Swapping residues in a nanobody against an ArsR family transcriptional regulator

Target, an ArsR family transcriptional regulator from unclassified Halobaculum: MNGGQSHTTPASESEPTPESSNEAESRKPAVTDESPDWDLIGAVAASEHRAAVLERLAESPATPSTIAEATGLDLSHVSGTLGDLRERGAVTLLVPEERRKGRLYDATDAGELVADRVADVGGV

Starting binder, a nanobody (VHH) numbered straight along its chain: QVQLVESGGGLVRTGGSLRLSCAASGSISGKKTFKWYRQAPGLQREWIATIAPKNTIFYASSVEGRFTGSRENEETVYLYLNNLEPEDTAVYYCEVYIRRSGQSYWGQGTQVTVSS

In silico complex, binder last:
């Protein structure tokens, strides 16, 4: 179970079950559970660029130029897509913000889960 | 709980070398990215290197060419400090970012002192 839970999704996996030992987290998870971030899933599924960039980062951290090479997208589209995905919480920057060359990105846990979900549904 | 231990610091003469190590314990699963920082007295903590999975390593310009990071395994990284100067004197810290939880953990630091 990945640790990056979506904090913004009250539509969490509705556990109609007995939240009998609720708080499903302190000792936790596994059984359960973490609700899907349906807003993020929707945003990624609706965009081939977002899906492609996120899928590549789910494999391993990468720079915009490495992502562009792997996905076939233009560098400017990759950079814009990374900014959008970062704002949505799907990717993170692993070097200081002020660095201009070699900006190394990674998927967050939420981003990886979304990438898996979009791939399972048949994606874009 | 995750614990991070830096080691390998010490006193060394100008031009000397040291190897720092950073080891994460607590059996946390998932991909880890290690970062090295240093802090001299009275200054802000300075990022100096990121060591990400698949041996992806980036350096601050202030140390590029003199310091080399490496990753031994998922729990342990090294930082080789070469051609040390008095200005490199600082407490060196390791941070581990754990992708699965989104959490970062910090060690207590190891002192490096470079004498003339």
């Amino acid at each position: 179970m990945n640790g990056g839970q979506s904090h913004t999704t009250p539509a969490s996996e509705s556990e109609p079950t007995p939240e009998s030992s609720n708080e499903a987290e302190s000792r936790k998870p596994a059984v359960t559970d973490e609700s899907p971030d349906w807003d993020l899933i929707g945003a990624v599924a609706a965009s081939e660029h977002r899906a492609a960039v996120l899928e590549r980062l789910a494999e391993s951290p990468a720079t915009p130029s490495t992502i562009a090479e792997a996905t076939g997208l233009d560098l400017s589209h990759v950079s814009g897509t990374l900014g959008d995905l970062r704002e949505r919480g799907a990717v993170t920057l692993l070097v200081p913000e002020e660095r201009r060359k070699g900006r190394l990105y990674d998927a967050t846990d939420a981003g990886e889960l979304v990438a898996d979900r979009v791939a399972d549904v048949g994606g874009v | 709980q995750v614990q991070l231990v830096e080691s390998g610091g010490g006193l060394v003469r100008t031009g000397g070398s040291l190897r720092l190590s950073c080891a994460a314990s607590g059996s946390i699963s998932g991909k880890k990215t290690f970062k090295w920082y240093r802090q001299a007295p009275g200054l802000q903590r300075e990022w100096i290197a990121t060591i990400a999975p698949k041996n992806t390593i980036f350096y601050a310009s202030s140390v590029e060419g003199r310091f080399t990071g490496s990753r031994e395994n998922e729990e342990t990284v090294y930082l080789y400090l070469n051609n040390l100067e008095p200005e490199d004197t600082a407490v060196y810290y390791c941070e581990v970012y754990i992708r699965r939880s989104g959490q970062s953990y910090w060690g207590q630091g190891t002192q490096v002192t470079v004498s003339s």

Every structure and every effect on binding described here is computed, and none has been tested in the laboratory.

What happens when two polar side chains change together, with K to N at position 31 in the first binding loop (CDR1) and T to P at position 50 in the second (CDR2)? Computed binding goes down sharply, so the starting design remains the current lead. In that design, the side chains of K31 and T50 hydrogen-bond to the target's backbone, K31 at A58 and E59, T50 at L94. The candidate gives no reliable pose, so its new contacts can't be read. Proline has no hydroxyl to replace threonine's, which may contribute, but the pair can't be separated.

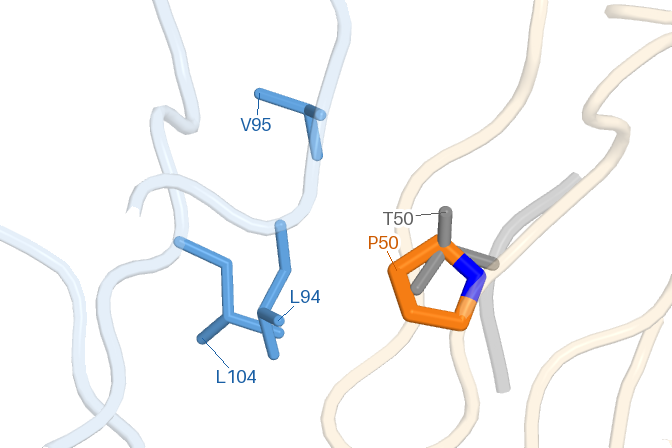
T50P in close-up, with the old side chain gray, the new one orange and the target's L94, V95 and L104 blue. Here and below, any dashes link polar atoms that lie close in one sampled model; the description keeps to bonds found in a majority of the models.

What if K becomes D at position 54 in CDR2, while Y becomes S at position 97 in the third loop (CDR3)? This pair is expected to hurt binding badly, and the lead stays as it was. K54 had been resting against the target's S60, and Y97 against its L94. The model can't place the new side chains with confidence. Serine is far smaller than tyrosine and has no ring to cover a leucine, a plausible part of the loss, though the charge reversal at 54 could matter as much.

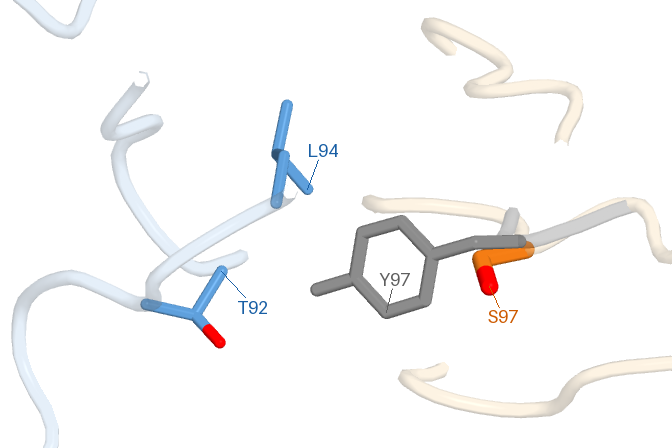
Y97S laid onto the earlier design's pose, with the target's T92 and L94.

Can one CDR2 residue lose its hydroxyl but keep its shape, with T to V at position 56? Computed binding goes up, and V56 is carried forward in a new lead. Both side chains sit against the target's L104, and valine, being the more hydrophobic, probably suits that leucine well. The gain has a cost: as the pose shifts, P53 loses its contact with the target's P61, and the binder's R99 loses hydrogen bonds to the backbone of L57 and A58.

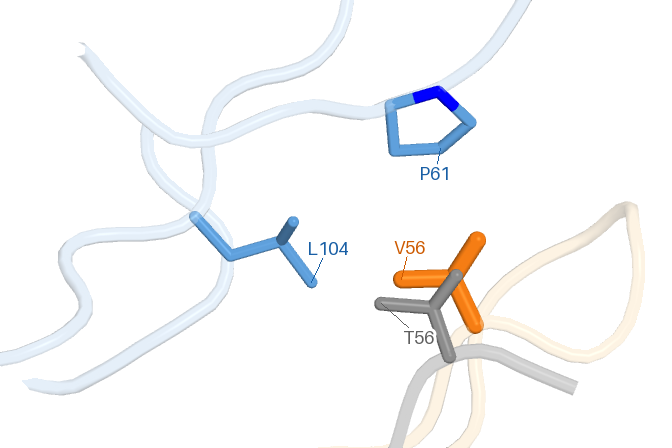
T56V in close-up, with the target's P61 and L104.

Would an aromatic ring serve better than a charged chain in CDR1, with K to F at position 35, when R also becomes T at position 100 in CDR3? The two swaps together are predicted to weaken binding greatly, so the lead holds. K35 had lain along the target's L94, while R100 had only a marginal contact with D109. The candidate's pose is too uncertain to show what replaced them. Both swaps remove positive charge from a binder that faces several acidic residues, which may be part of the reason.

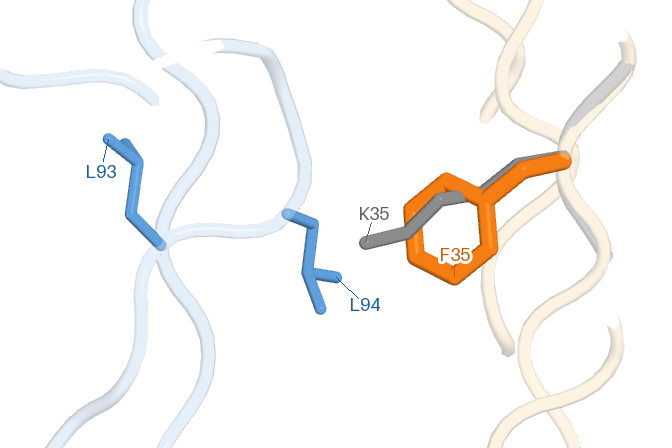
K35F laid onto the earlier design's pose, with the target's L93 and L94.

What does trimming a large ring do, with F to V at position 58 in CDR2, alongside Q to L at position 103 in CDR3? Computed binding goes up, and both swaps join the lead. F58 had touched the target's T63, G102 and L104; V58 keeps only L104. Position 103 makes no steady contact with the target before or after. Elsewhere, K54 gains a hydrogen bond to the backbone of E59, and the binder's R99 gains a salt bridge with D109. The smaller side chain may let the neighboring loops settle closer, but this pair alone can't show which swap matters.

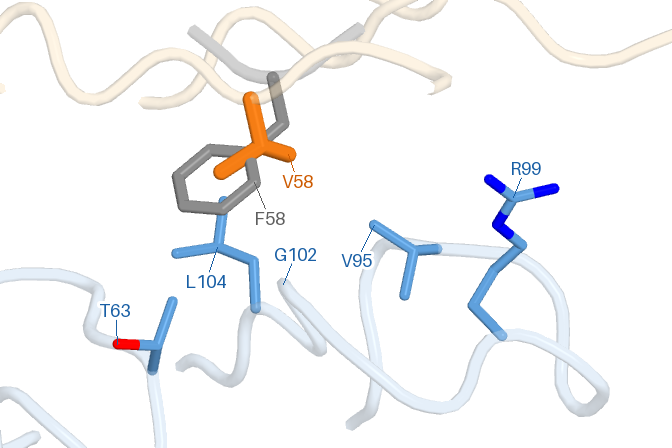
F58V in close-up, with the target's T63, V95, R99, G102 and L104.

Does more polarity suit the middle of CDR2, with A to S at position 52 and V to N at position 58? It is expected to hurt binding severely, and neither swap is kept. In the lead, A52 packs against the target's P61 and V58 against its L104, two hydrophobic contacts. No dependable pose emerges for the candidate. Asparagine is a poor match for a leucine, which may explain some of the drop, but the share due to S52 is unknown.

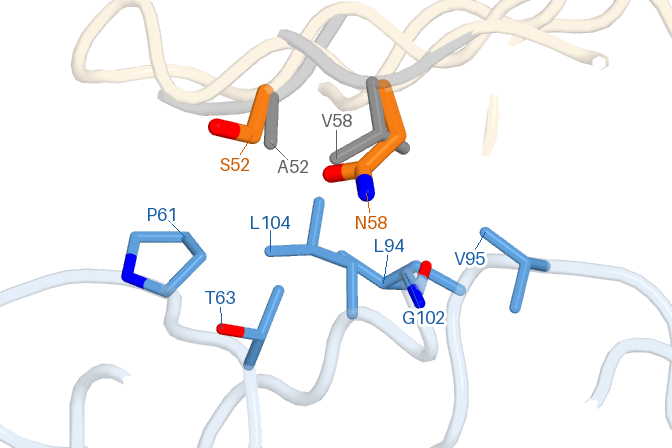
V58N and A52S laid onto the earlier design's pose, with the target's P61, T63, L94, V95, G102 and L104.

How does CDR2 respond to T to D at position 50 together with K to T at position 54? Computed binding falls steeply, leaving the lead unchanged. T50 had supplied a side-chain hydrogen bond to the backbone of L94. K54 had bonded to the backbone of E59 and rested on S60. What the new residues do is unclear, because the pose isn't trustworthy. The pair adds a negative charge and removes a positive one near the target's E59, an unfavorable change in charge that probably contributes.

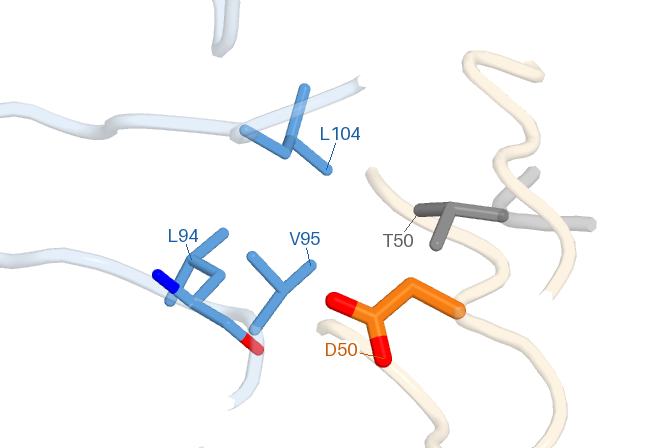
T50D in close-up, with the target's L94, V95 and L104.

Now that V58 and L103 are in place, what does V to T at position 56 do, restoring the starting residue? It is predicted to strengthen binding, and T56 returns to the lead. Valine had touched the target's P61 and L104; threonine keeps L104. The pose shifts so that P53 takes up the contact with P61, K54 forms a salt bridge with E59 in place of its backbone hydrogen bond, and the binder's R99 bonds to the backbone of L57 but gives up its salt bridge with D109. The best residue at 56 seems to depend on its surroundings.

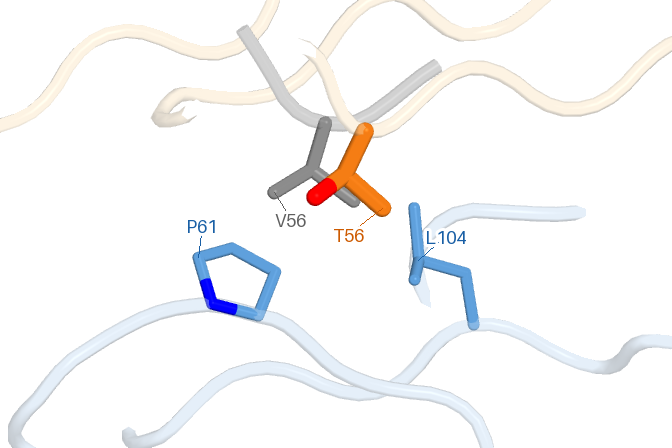
V56T in close-up, with the target's P61 and L104.

Does the ring still have a place at position 58, with V to F made alone? Computed binding drops by a large margin, so V58 stays. Because L103 is present on both sides of this comparison, it isolates position 58: valine is favored over phenylalanine here. F58 actually gains a contact, touching the target's T63 as well as L104, while the binder's R99 loses its packing on T108. The extra bulk may disturb the fit, though these contacts don't account for so large a drop.

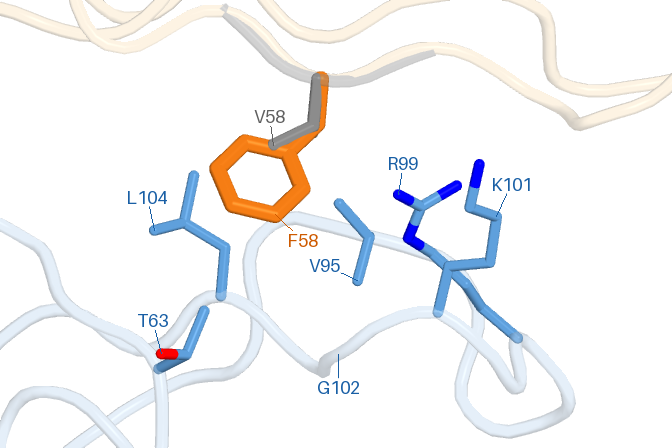
V58F with the old binder laid onto the new pose, showing the target's T63, V95, R99, K101, G102 and L104.

What if two lysines give way to rings, K to F at position 35 and K to Y at position 54? The pair is expected to hurt binding greatly, and both lysines remain. F35 still packs on the target's L94 and adds its R27, while the binder's E95 gains a salt bridge with that same R27. Y54 still lies on S60, but it has no charge with which to keep the salt bridge to E59. That loss is a reasonable suspect, as is the binder's R99 losing its packing on T108 and E112.

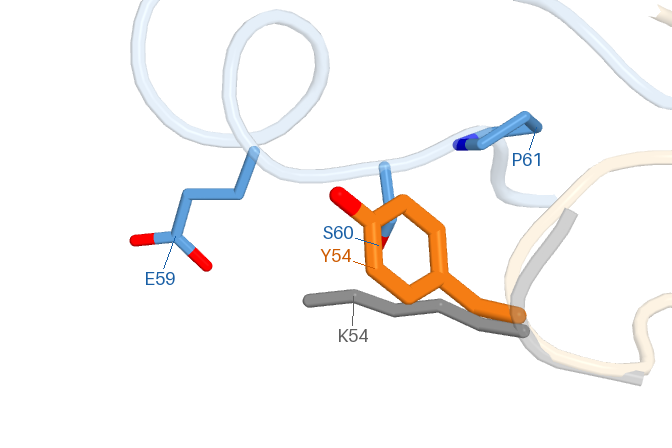
K54Y with the old binder laid onto the new pose, showing the target's E59, S60 and P61.

Can a much larger side chain reach further from CDR2, with A to Y at position 52? It reaches further, yet computed binding goes down sharply, and A52 is kept. Y52 touches the target's P61, as alanine did, and also L94. However, the binder now sits in a different pose. Tyrosine is probably too bulky for this spot, so the added contact comes at the expense of the original fit.

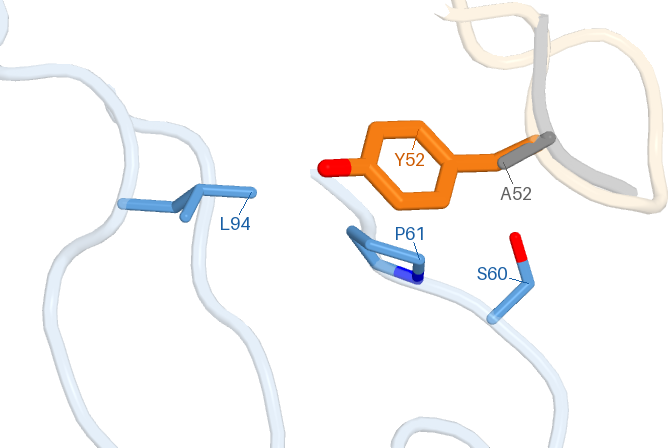
A52Y with the old binder laid onto the new pose, showing the target's S60, P61 and L94.

At position 99 in CDR3, is positive charge enough, with R to K? Computed binding stays about level, so the lead isn't replaced. K99 keeps the salt bridges with the target's D106 and E112 and the hydrogen bond to the backbone of A107, but loses those to L57 and A58. P53's contact with P61 and K54's salt bridge with E59 also disappear as the pose shifts. Keeping the charge opposite two acids likely offsets much of what is lost.

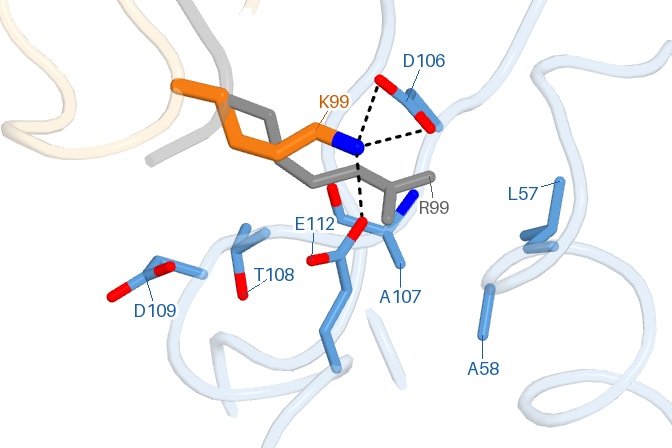
R99K in close-up, with the target's L57, A58, D106, A107, T108, D109 and E112.

Does the side chain matter at position 59 in CDR2, where Y to N changes a residue that meets the target through its backbone? It appears to matter, as the swap is predicted to weaken binding greatly, and Y59 stays. The backbone hydrogen bond to the target's R99 survives. The only listed loss is the packing of the binder's own R99 on E112, so the contacts explain little of the drop.

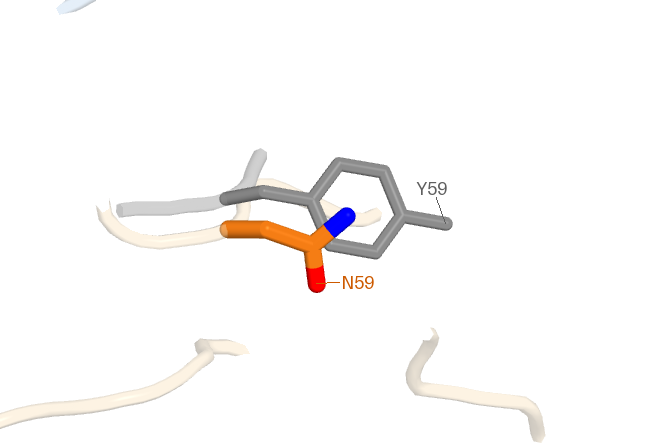
Y59N in close-up, where no target residue is close enough to be drawn.

What if position 99 gives up its charge and polarity, with R to L? Computed binding falls heavily, and R99 is retained. Leucine merely packs on the target's D106, with no salt bridges or hydrogen bonds. K31 swings into partial compensation, forming salt bridges with D106 and E112, but K54 loses its own with E59. A greasy side chain facing acids is a poor match, which probably drives the result.

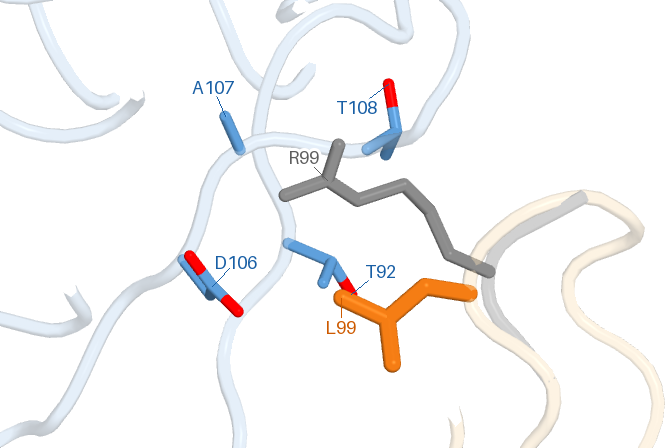
R99L with the old binder laid onto the new pose, showing the target's T92, D106, A107 and T108.

How does a ring without a hydroxyl do at position 99, with R to F, when Y also becomes S at position 59? Binding is expected to suffer, though less drastically than with L99, and the lead is unchanged. F99 packs on the target's D106 and T108 without any polar bond. K31 again bridges to D106, and S59 keeps the backbone bond to the target's R99, but Y97 lets go of T92 and L94. The loss of charge at 99 may weigh here, though S59 shares the blame to an unknown degree.

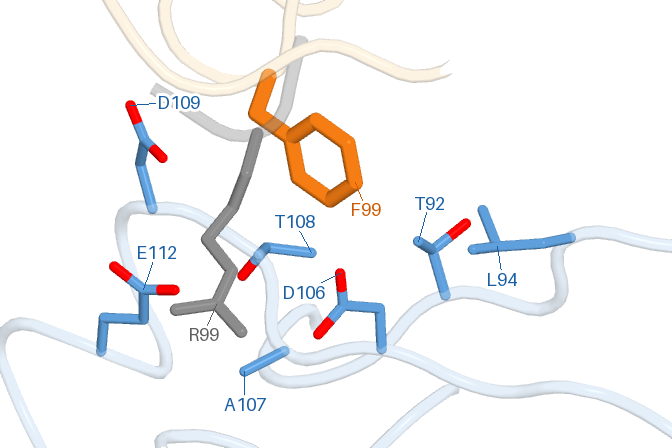
R99F in close-up, with the target's T92, L94, D106, A107, T108, D109 and E112.

And a ring that carries a hydroxyl, with R to Y at position 99? Computed binding is essentially unchanged, so R99 stays in the lead. Y99 hydrogen-bonds to the target's D106 and packs on it, while K31 forms salt bridges with D106 and E112. K54 gives up its bridge to E59, and Y97 its contact with T92. Since K31 makes the same two bridges beside L99, tyrosine's polar bond to D106 is a likely reason it fares better than leucine.

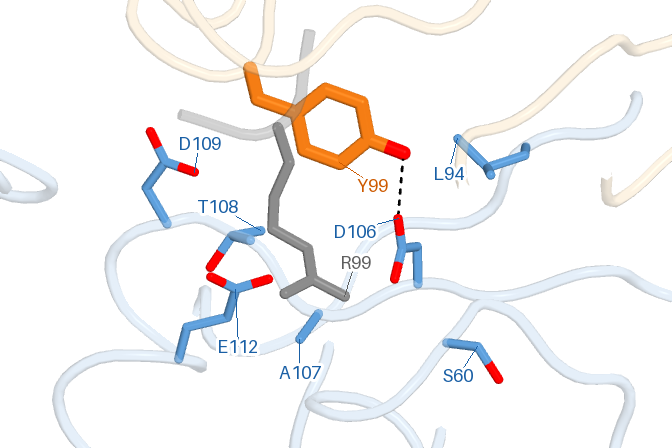
R99Y in close-up, with the target's S60, L94, D106, A107, T108, D109 and E112.

Would more hydrophobic surface help at two places, with T to I at position 33 in CDR1 and T to V at position 56? Computed binding goes down, and both threonines are kept. I33 still packs on the target's L94, and V56 touches P61 as well as L104. Meanwhile P53 loses P61, and K54 trades its salt bridge with E59 for a backbone hydrogen bond. V56 has already trailed T56 in this setting, so it may account for some of the loss; the effect of I33 can't be isolated.

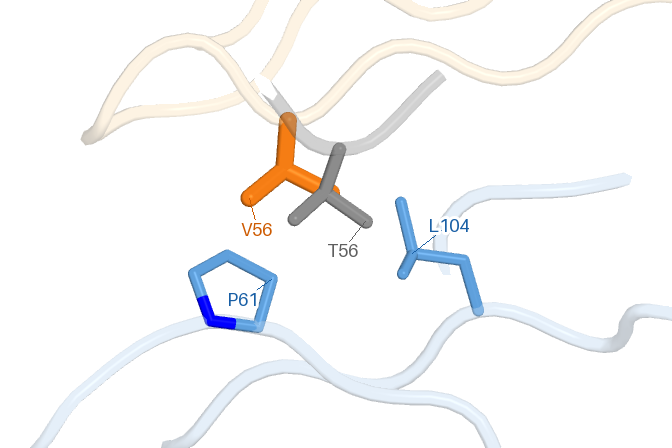
T56V in close-up, with the target's P61 and L104.

Can another positive residue stand in at position 54, with K to R? This single swap is predicted to weaken binding greatly, and K54 remains. Arginine keeps the charge, but it has only marginal contact with the target's E59 and S60, where lysine had a salt bridge and firm packing. The binder's R99 also loses T108. Arginine's larger, differently shaped end group may not fit where lysine's does.

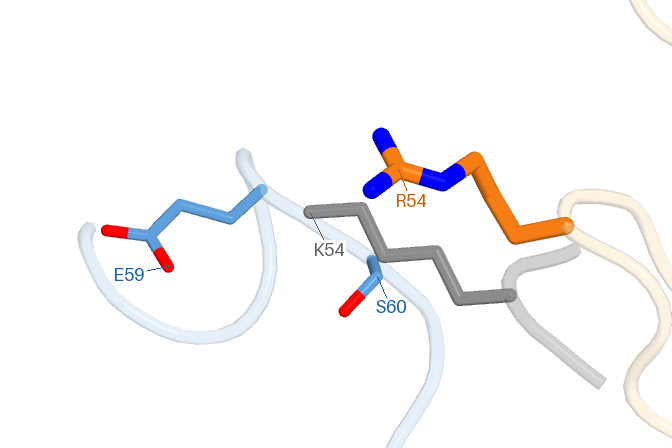
K54R in close-up, with the target's E59 and S60.

The best design overall is therefore the starting binder with two lasting changes, F to V at position 58 and Q to L at position 103, and its computed binding is far better than the start's: QVQLVESGGGLVRTGGSLRLSCAASGSISGKKTFKWYRQAPGLQREWIATIAPKNTIVYASSVEGRFTGSRENEETVYLYLNNLEPEDTAVYYCEVYIRRSGLSYWGQGTQVTVSS

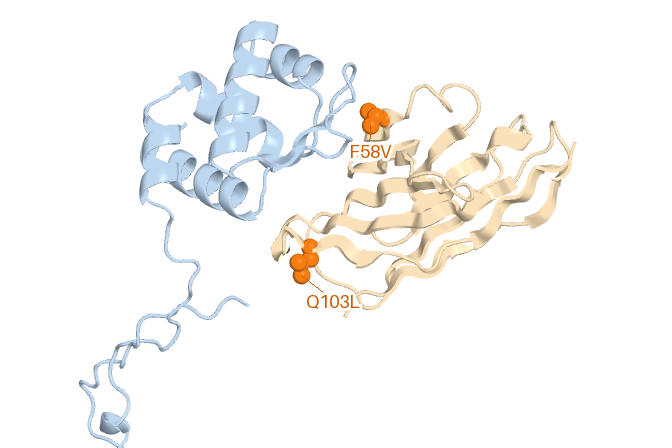
The whole final complex, with the target pale blue, the binder pale orange and the side chains that differ from the start as orange spheres.

What does this target want from a binder? The predictions favor a side chain at position 99 that can form polar bonds with the acidic D106: arginine leads, lysine and tyrosine hold level, and leucine fails. At 54 they favor lysine, near E59 and S60; even arginine falls short, although some level-scoring variants at 99 do without the E59 bridge. At 58 they favor compact, hydrophobic valine against L104, not phenylalanine. Position 52 calls for something small beside P61, and tyrosine is too much there. Y59 is worth keeping, for reasons the contacts leave unclear.

Other lessons are softer. Position 56 accepts threonine or valine against L104, with the preference depending on the rest of the design. K31, T33, K35, T50 and Y97 all touch the target, but they were changed only alongside other residues, so keeping them is a cautious choice. The separate value of L103 is unknown. Overall, the predictions advise against placing uncharged, nonpolar chains opposite the acids, adding bulk in the middle of CDR2, or assuming that more contacts mean stronger binding.